Side-chain replacements in a minibinder against a bacterial transcriptional regulator

The target is a bacterial transcriptional regulator, or possibly one domain of it.

Target sequence: MKAIIEVKRRGSVFNPARKQIAEAGRGRTPDYRLSFESARTLFAELTPARLDLLNTLRGLGPSSVYALAKAAGRNYSNVHTDIARLTELGLVDRNEDDTVEVKFNAVEIRMALEQAA

Starting binder sequence: SEEERKRRDLEELLDILEQFFELLERAVEKGDAEIFGEVVRDVNGILYNMEMRVPEVAPEVARYFRREIRRVKRRLREVKREFARRQ

All structures and binding effects described here are predicted by computation, and none is measured.

What happens if the binder's Asn44, in helix 2, becomes a large aromatic residue through Asn44Tyr?

Prediction: The design is predicted to bind more tightly. Asn44 only grazes the target's Thr87, Glu88 and Gly90, whereas Tyr44 rests against Thr87 and Glu88. The ring probably fills space that the short amide leaves open. This design becomes the template, the best so far, on which new replacements are made and against which they are judged.

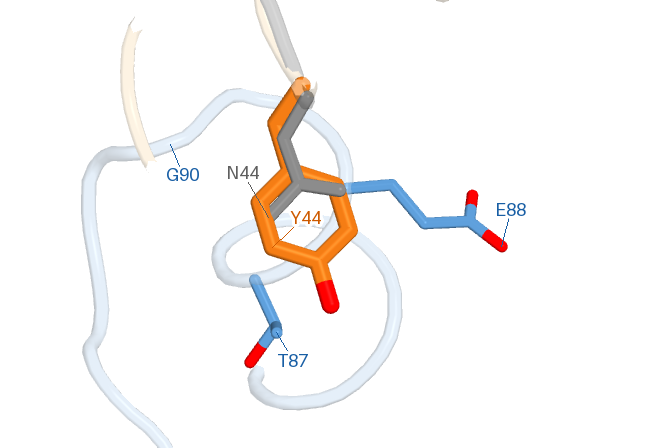
Asn44Tyr beside target Thr87, Glu88 and Gly90, with the old side chain in gray, the new one in orange and target residues in blue. Dashes in these pictures mark polar contacts in a single prediction; some don't hold up in repeat predictions, and the text doesn't count them.

How does the template respond to Ala84Lys, which adds a positive charge near the end of helix 3?

Prediction: Predicted binding is weaker, so Ala84 stays. Both side chains lie against the target's Glu96, but lysine forms no salt bridge with it. A long, flexible side chain may cost more to hold in place than it returns when its charge finds no partner.

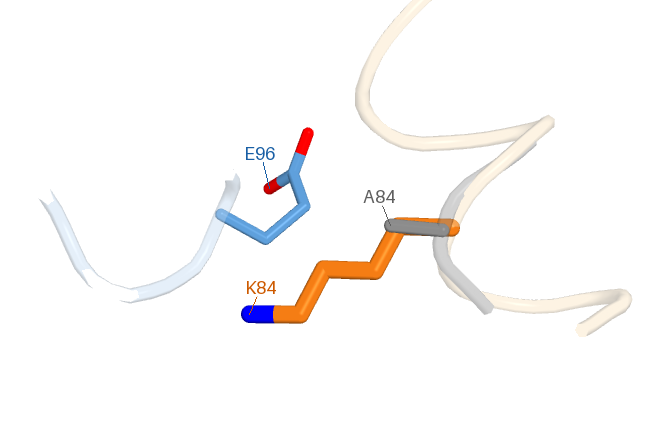
Ala84Lys next to the target's Glu96.

What comes of reversing a charge in the binder's helix 2 with Glu34Lys?

Prediction: The calculation disfavors it, and the template keeps Glu34. Glutamate hardly reaches the target's Thr29, while lysine lies against it and hydrogen bonds to the backbone of target Gly27. These added contacts do not explain the result, though the positive charge may be unwelcome in a target loop that includes Arg28.

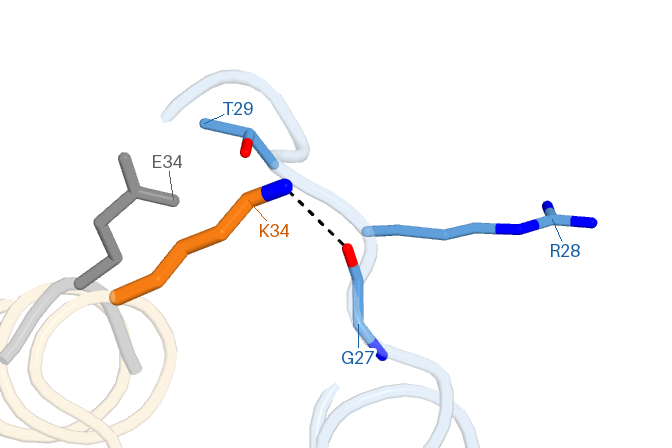
Glu34Lys by the target loop of Gly27, Arg28 and Thr29.

Where does Lys80Leu rank, with a hydrophobic side chain in place of a charged one in helix 3?

Prediction: It ranks far lower, and Lys80 is retained. Lysine just brushes the target's Arg94 and Glu96, and leucine has no lasting contact. Elsewhere, binder Arg41 loses touch with target Met1, and binder Arg53 is no longer near target Arg10. Such modest changes do not readily account for so large a drop.

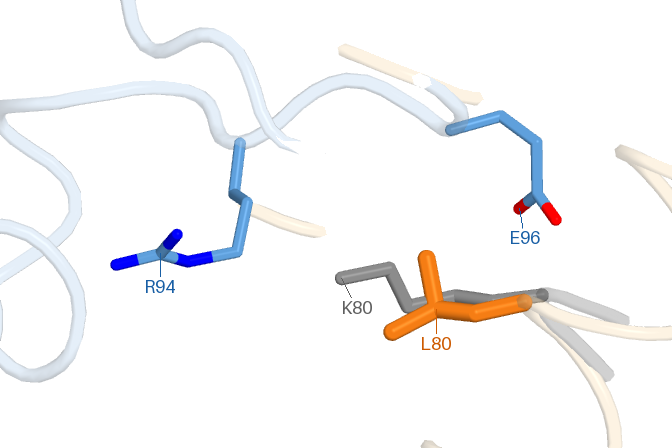
Lys80Leu with the target's Arg94 and Glu96.

What is the effect of Leu13Ile, which exchanges one isomer for another in helix 1?

Prediction: The predicted effect is strongly negative, so the template keeps Leu13. Either residue sits against the target's Phe14, leaving the difference unexplained by contacts. Isoleucine branches closer to the backbone, which may suit both the helix and the fit against that ring less well.

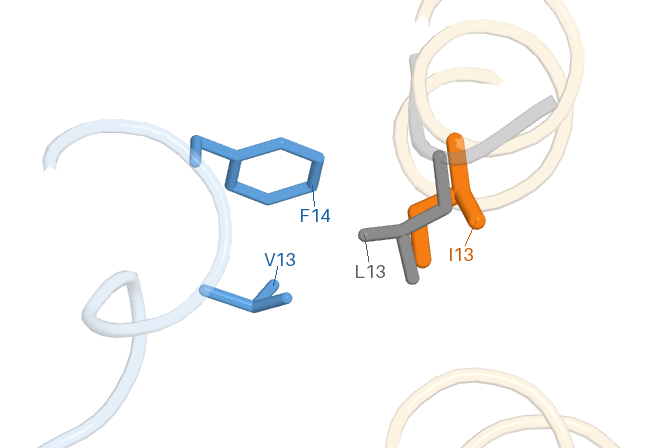
Leu13Ile near the target's Val13 and Phe14.

How does an imidazole ring compare with an amide when helix 2 receives Asn49His?

Prediction: Predicted binding is stronger, and His49 joins Tyr44 in the template. Histidine preserves asparagine's contact with target Val13 and adds hydrogen bonds to the backbone and side chain of target Ser35. Reaching these polar groups on a target strand appears to outweigh the loss of a hydrogen bond between binder Tyr48 and target Glu45.

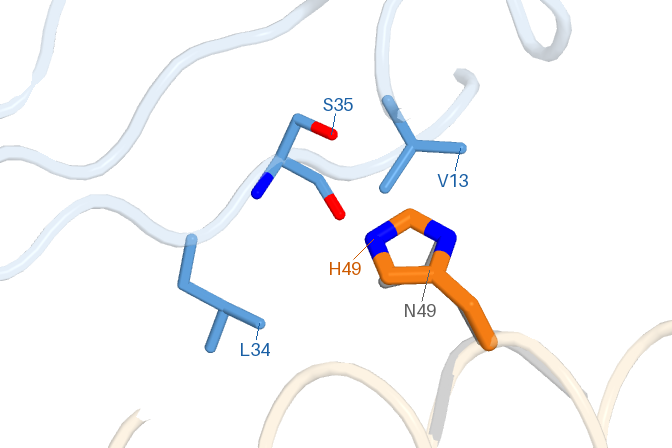
Asn49His among the target's Val13, Leu34 and Ser35.

What does a round with Gln19Val, a polar-to-hydrophobic replacement in helix 1, bring?

Prediction: This design is predicted to bind much more weakly, and Gln19 remains. Glutamine and valine both touch the target's Ile21, and the variant even gains a salt bridge from binder Glu51 to target Arg85. The contacts offer no clear cause, but valine's shorter reach and poorer tendency to form helices are plausible ones.

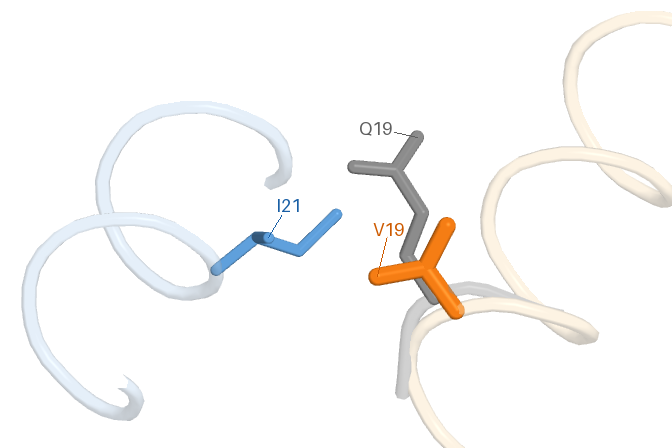
Gln19Val alongside the target's Ile21.

Suppose helix 2 trades a carboxylate for a thioether through Glu38Met: what follows?

Prediction: The replacement is favored by the calculation, and Met38 is carried forward with Tyr44 and His49. Glu38 leans only on the target's Thr29, while methionine also reaches target Ala24 and Pro30. A flexible, nonpolar chain probably suits this carbon-rich patch, where a target helix meets a loop, better than a charge does.

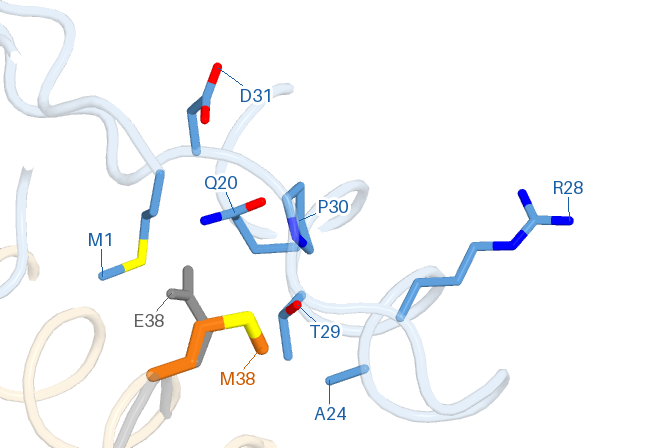
Glu38Met with target residues including Ala24, Thr29 and Pro30.

What does lengthening an acidic side chain in helix 1, as Asp9Glu does, mean for the design?

Prediction: It ranks about the same, so Asp9 stays. Both acids contact the target's Phe14, and the extra methylene group finds no new partner. The position seems to tolerate this small difference in length.

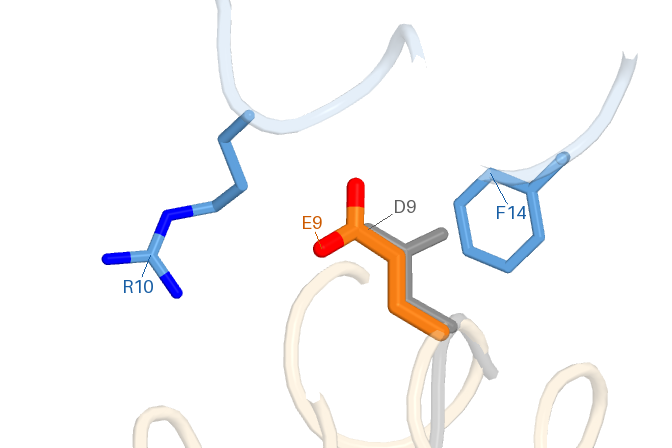
Asp9Glu near the target's Arg10 and Phe14.

How does the binder fare with Leu23Trp, which puts a broad indole ring into helix 1?

Prediction: Predicted binding is far weaker, and Leu23 is kept. Leucine nestles against the target's Ile21 and Ala24, whereas tryptophan leaves Ile21 and lies over Ala24 and Gly25. New contacts from binder Tyr44 to target Gly90 and from binder Glu51 to target Arg85 do not compensate. The indole is probably too bulky to sit where leucine does.

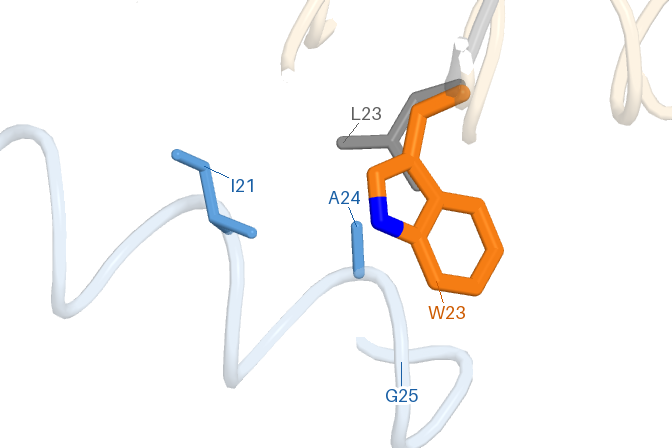
Leu23Trp beside the target's Ile21, Ala24 and Gly25.

What if Asp42Thr removes a charge from helix 2 while leaving a polar group?

Prediction: The predicted effect is negative, and the template retains Asp42. Both residues hydrogen bond to the target's Gln20, but only aspartate also fits closely against it. Binder His49 loses its bond to the backbone of target Ser35 as well. These losses may outweigh the contacts that binder Phe20 and Ile35 gain with target Ala17 and Arg28, respectively.

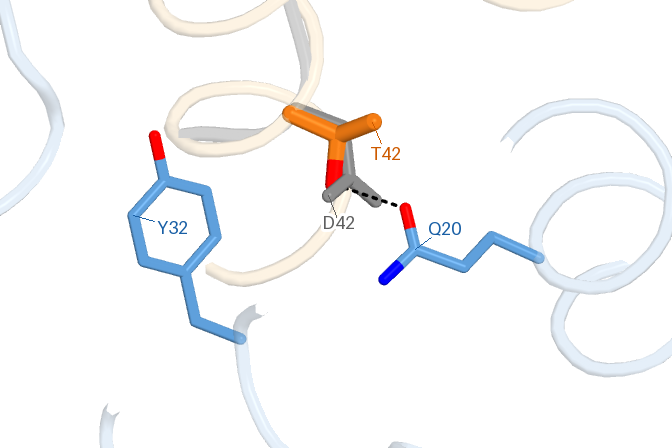
Asp42Thr with the target's Gln20 and Tyr32.

Which way does the ranking go when Phe20Gln turns a ring in the binder's helix 1 into an amide?

Prediction: The variant ranks lower, so Phe20 stays. Phenylalanine spans the target's Gln20 and Ile21, while the binder's new glutamine touches only Ile21. A broad, rigid ring probably covers this face of the target helix better than a slender polar chain.

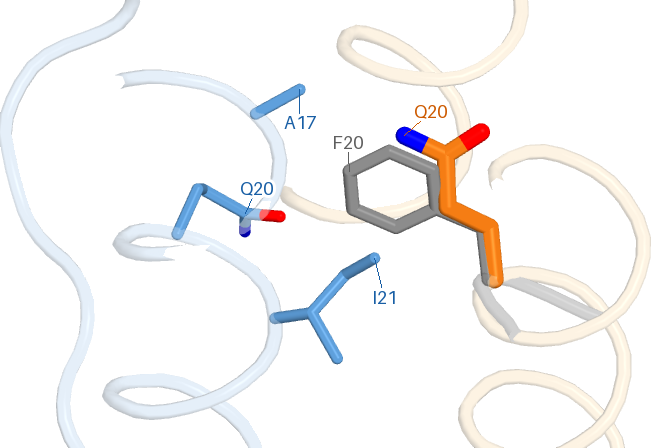
Binder replacement Phe20Gln facing the target's Ala17, Gln20 and Ile21.

What results from Glu56Arg, a charge reversal at the far end of helix 2?

Prediction: Predicted binding is essentially unchanged, and Glu56 remains. Glutamate forms a salt bridge with target Arg10, while arginine pairs with target Glu37 and sits near Arg10's like charge. Elsewhere, binder Leu13 gains contact with target Val13, binder His49 loses its bond to the backbone of target Ser35, and binder Arg53 is no longer close to Arg10. The gains and losses appear to cancel.

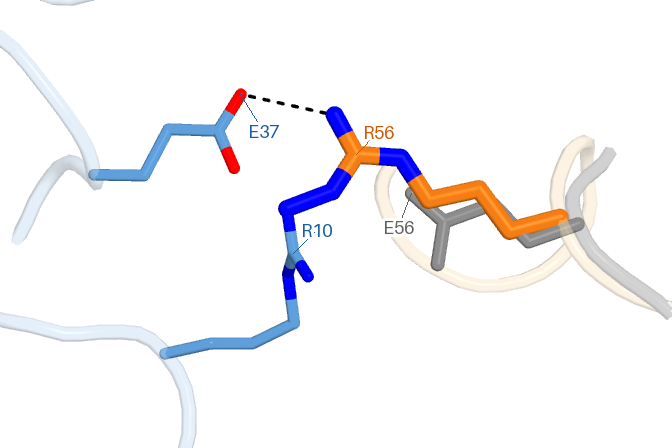
Glu56Arg with the target's Arg10 and Glu37.

How does the calculation treat Tyr48Asn, which places a small amide in the middle of helix 2?

Prediction: It is strongly disfavored, and the template keeps Tyr48. Tyrosine lies among the target's Phe36, Glu45, Arg85 and Leu89. Asparagine touches Leu89 and hydrogen bonds to Arg85, but gives up Phe36 and Glu45. Other contacts shift too: binder Met52 meets target Phe36, for example, while binder Ile35 leaves target Thr29. The rearrangement seems unable to make up for the surface the ring covers.

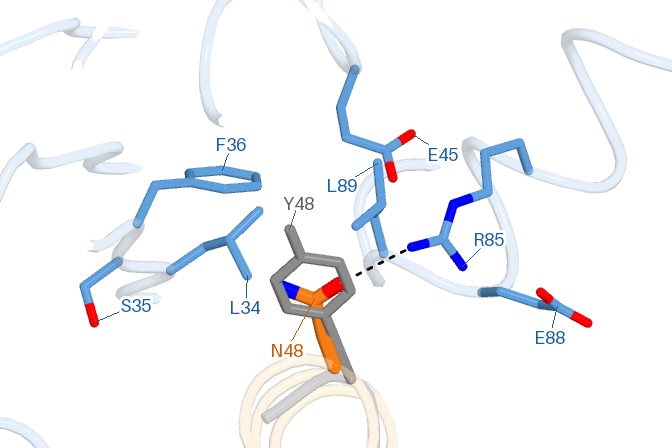
Tyr48Asn amid target residues including Phe36, Glu45, Arg85 and Leu89.

What does adding a hydroxyl to a helix 1 ring do in the round with Phe20Tyr?

Prediction: The predicted effect is neutral, so Phe20 is retained. Tyrosine keeps the contact with target Ile21 and exchanges packing against target Gln20 for a hydrogen bond to the backbone of target Ala17. Glutamine at this position also loses that packing but ranks lower, which suggests that the ring, the new bond or both protect the tyrosine variant.

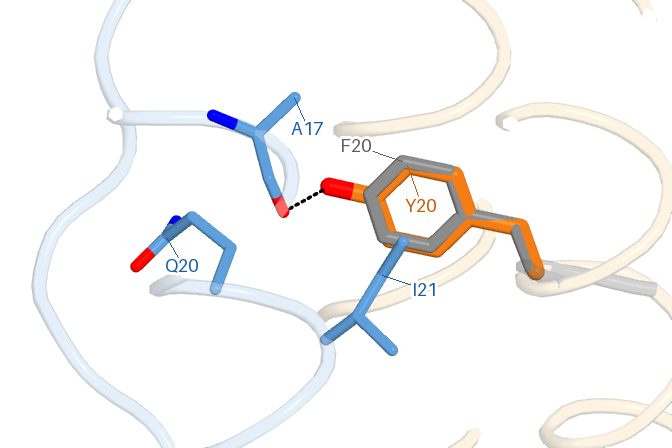
Binder replacement Phe20Tyr opposite the target's Ala17, Gln20 and Ile21.

Where does the design stand if Glu34Leu makes an acidic position in helix 2 nonpolar?

Prediction: It ranks about level with the template, which keeps Glu34. Leucine, like glutamate, only skims the target's Thr29. The negative charge thus seems dispensable, and the earlier result with lysine more likely reflects something lysine introduces.

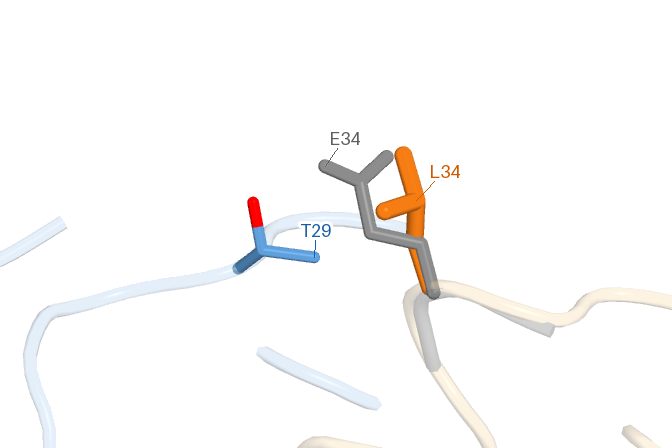
Glu34Leu next to the target's Thr29.

The best design overall carries Asn44Tyr, Asn49His and Glu38Met. It is predicted to bind far more tightly than the starting binder, and its interface is modelled with confidence.

Final binder sequence: SEEERKRRDLEELLDILEQFFELLERAVEKGDAEIFGMVVRDVYGILYHMEMRVPEVAPEVARYFRREIRRVKRRLREVKREFARRQ

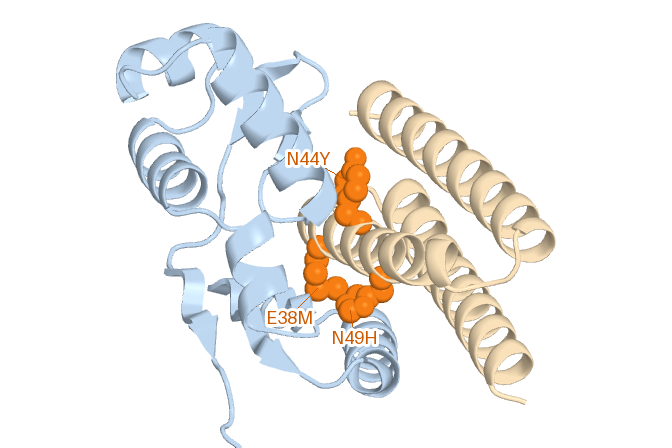
The whole final complex, with the target in pale blue, the binder in pale orange and the replaced side chains Met38, Tyr44 and His49 as orange spheres.

What, then, does this target want from a binder? Along helix 2, the predictions favor side chains that reach further across its surface: a flexible nonpolar Met38 against target Ala24, Thr29 and Pro30, an aromatic Tyr44 against target Thr87 and Glu88, and a hydrogen-bonding His49 at target Ser35. They also favor keeping the large ring of Tyr48 by target Phe36 and Leu89, and Asp42 at target Gln20. Binder Arg41 forms a modelled salt bridge with target Asp93, though no round tests it.

Along helix 1, the predictions favor the existing fit: Leu13 on target Phe14, with Gln19, Leu23 and an aromatic residue at position 20 around target Ile21. They tolerate either acid at binder position 9, leucine at 34 and arginine at 56. They most strongly disfavor the beta-branched Ile13 and Val19, the bulky Trp23, the small Asn48 and leucine in place of Lys80, and they also weigh against glutamine at 20, threonine at 42 and lysine at 34 or 84.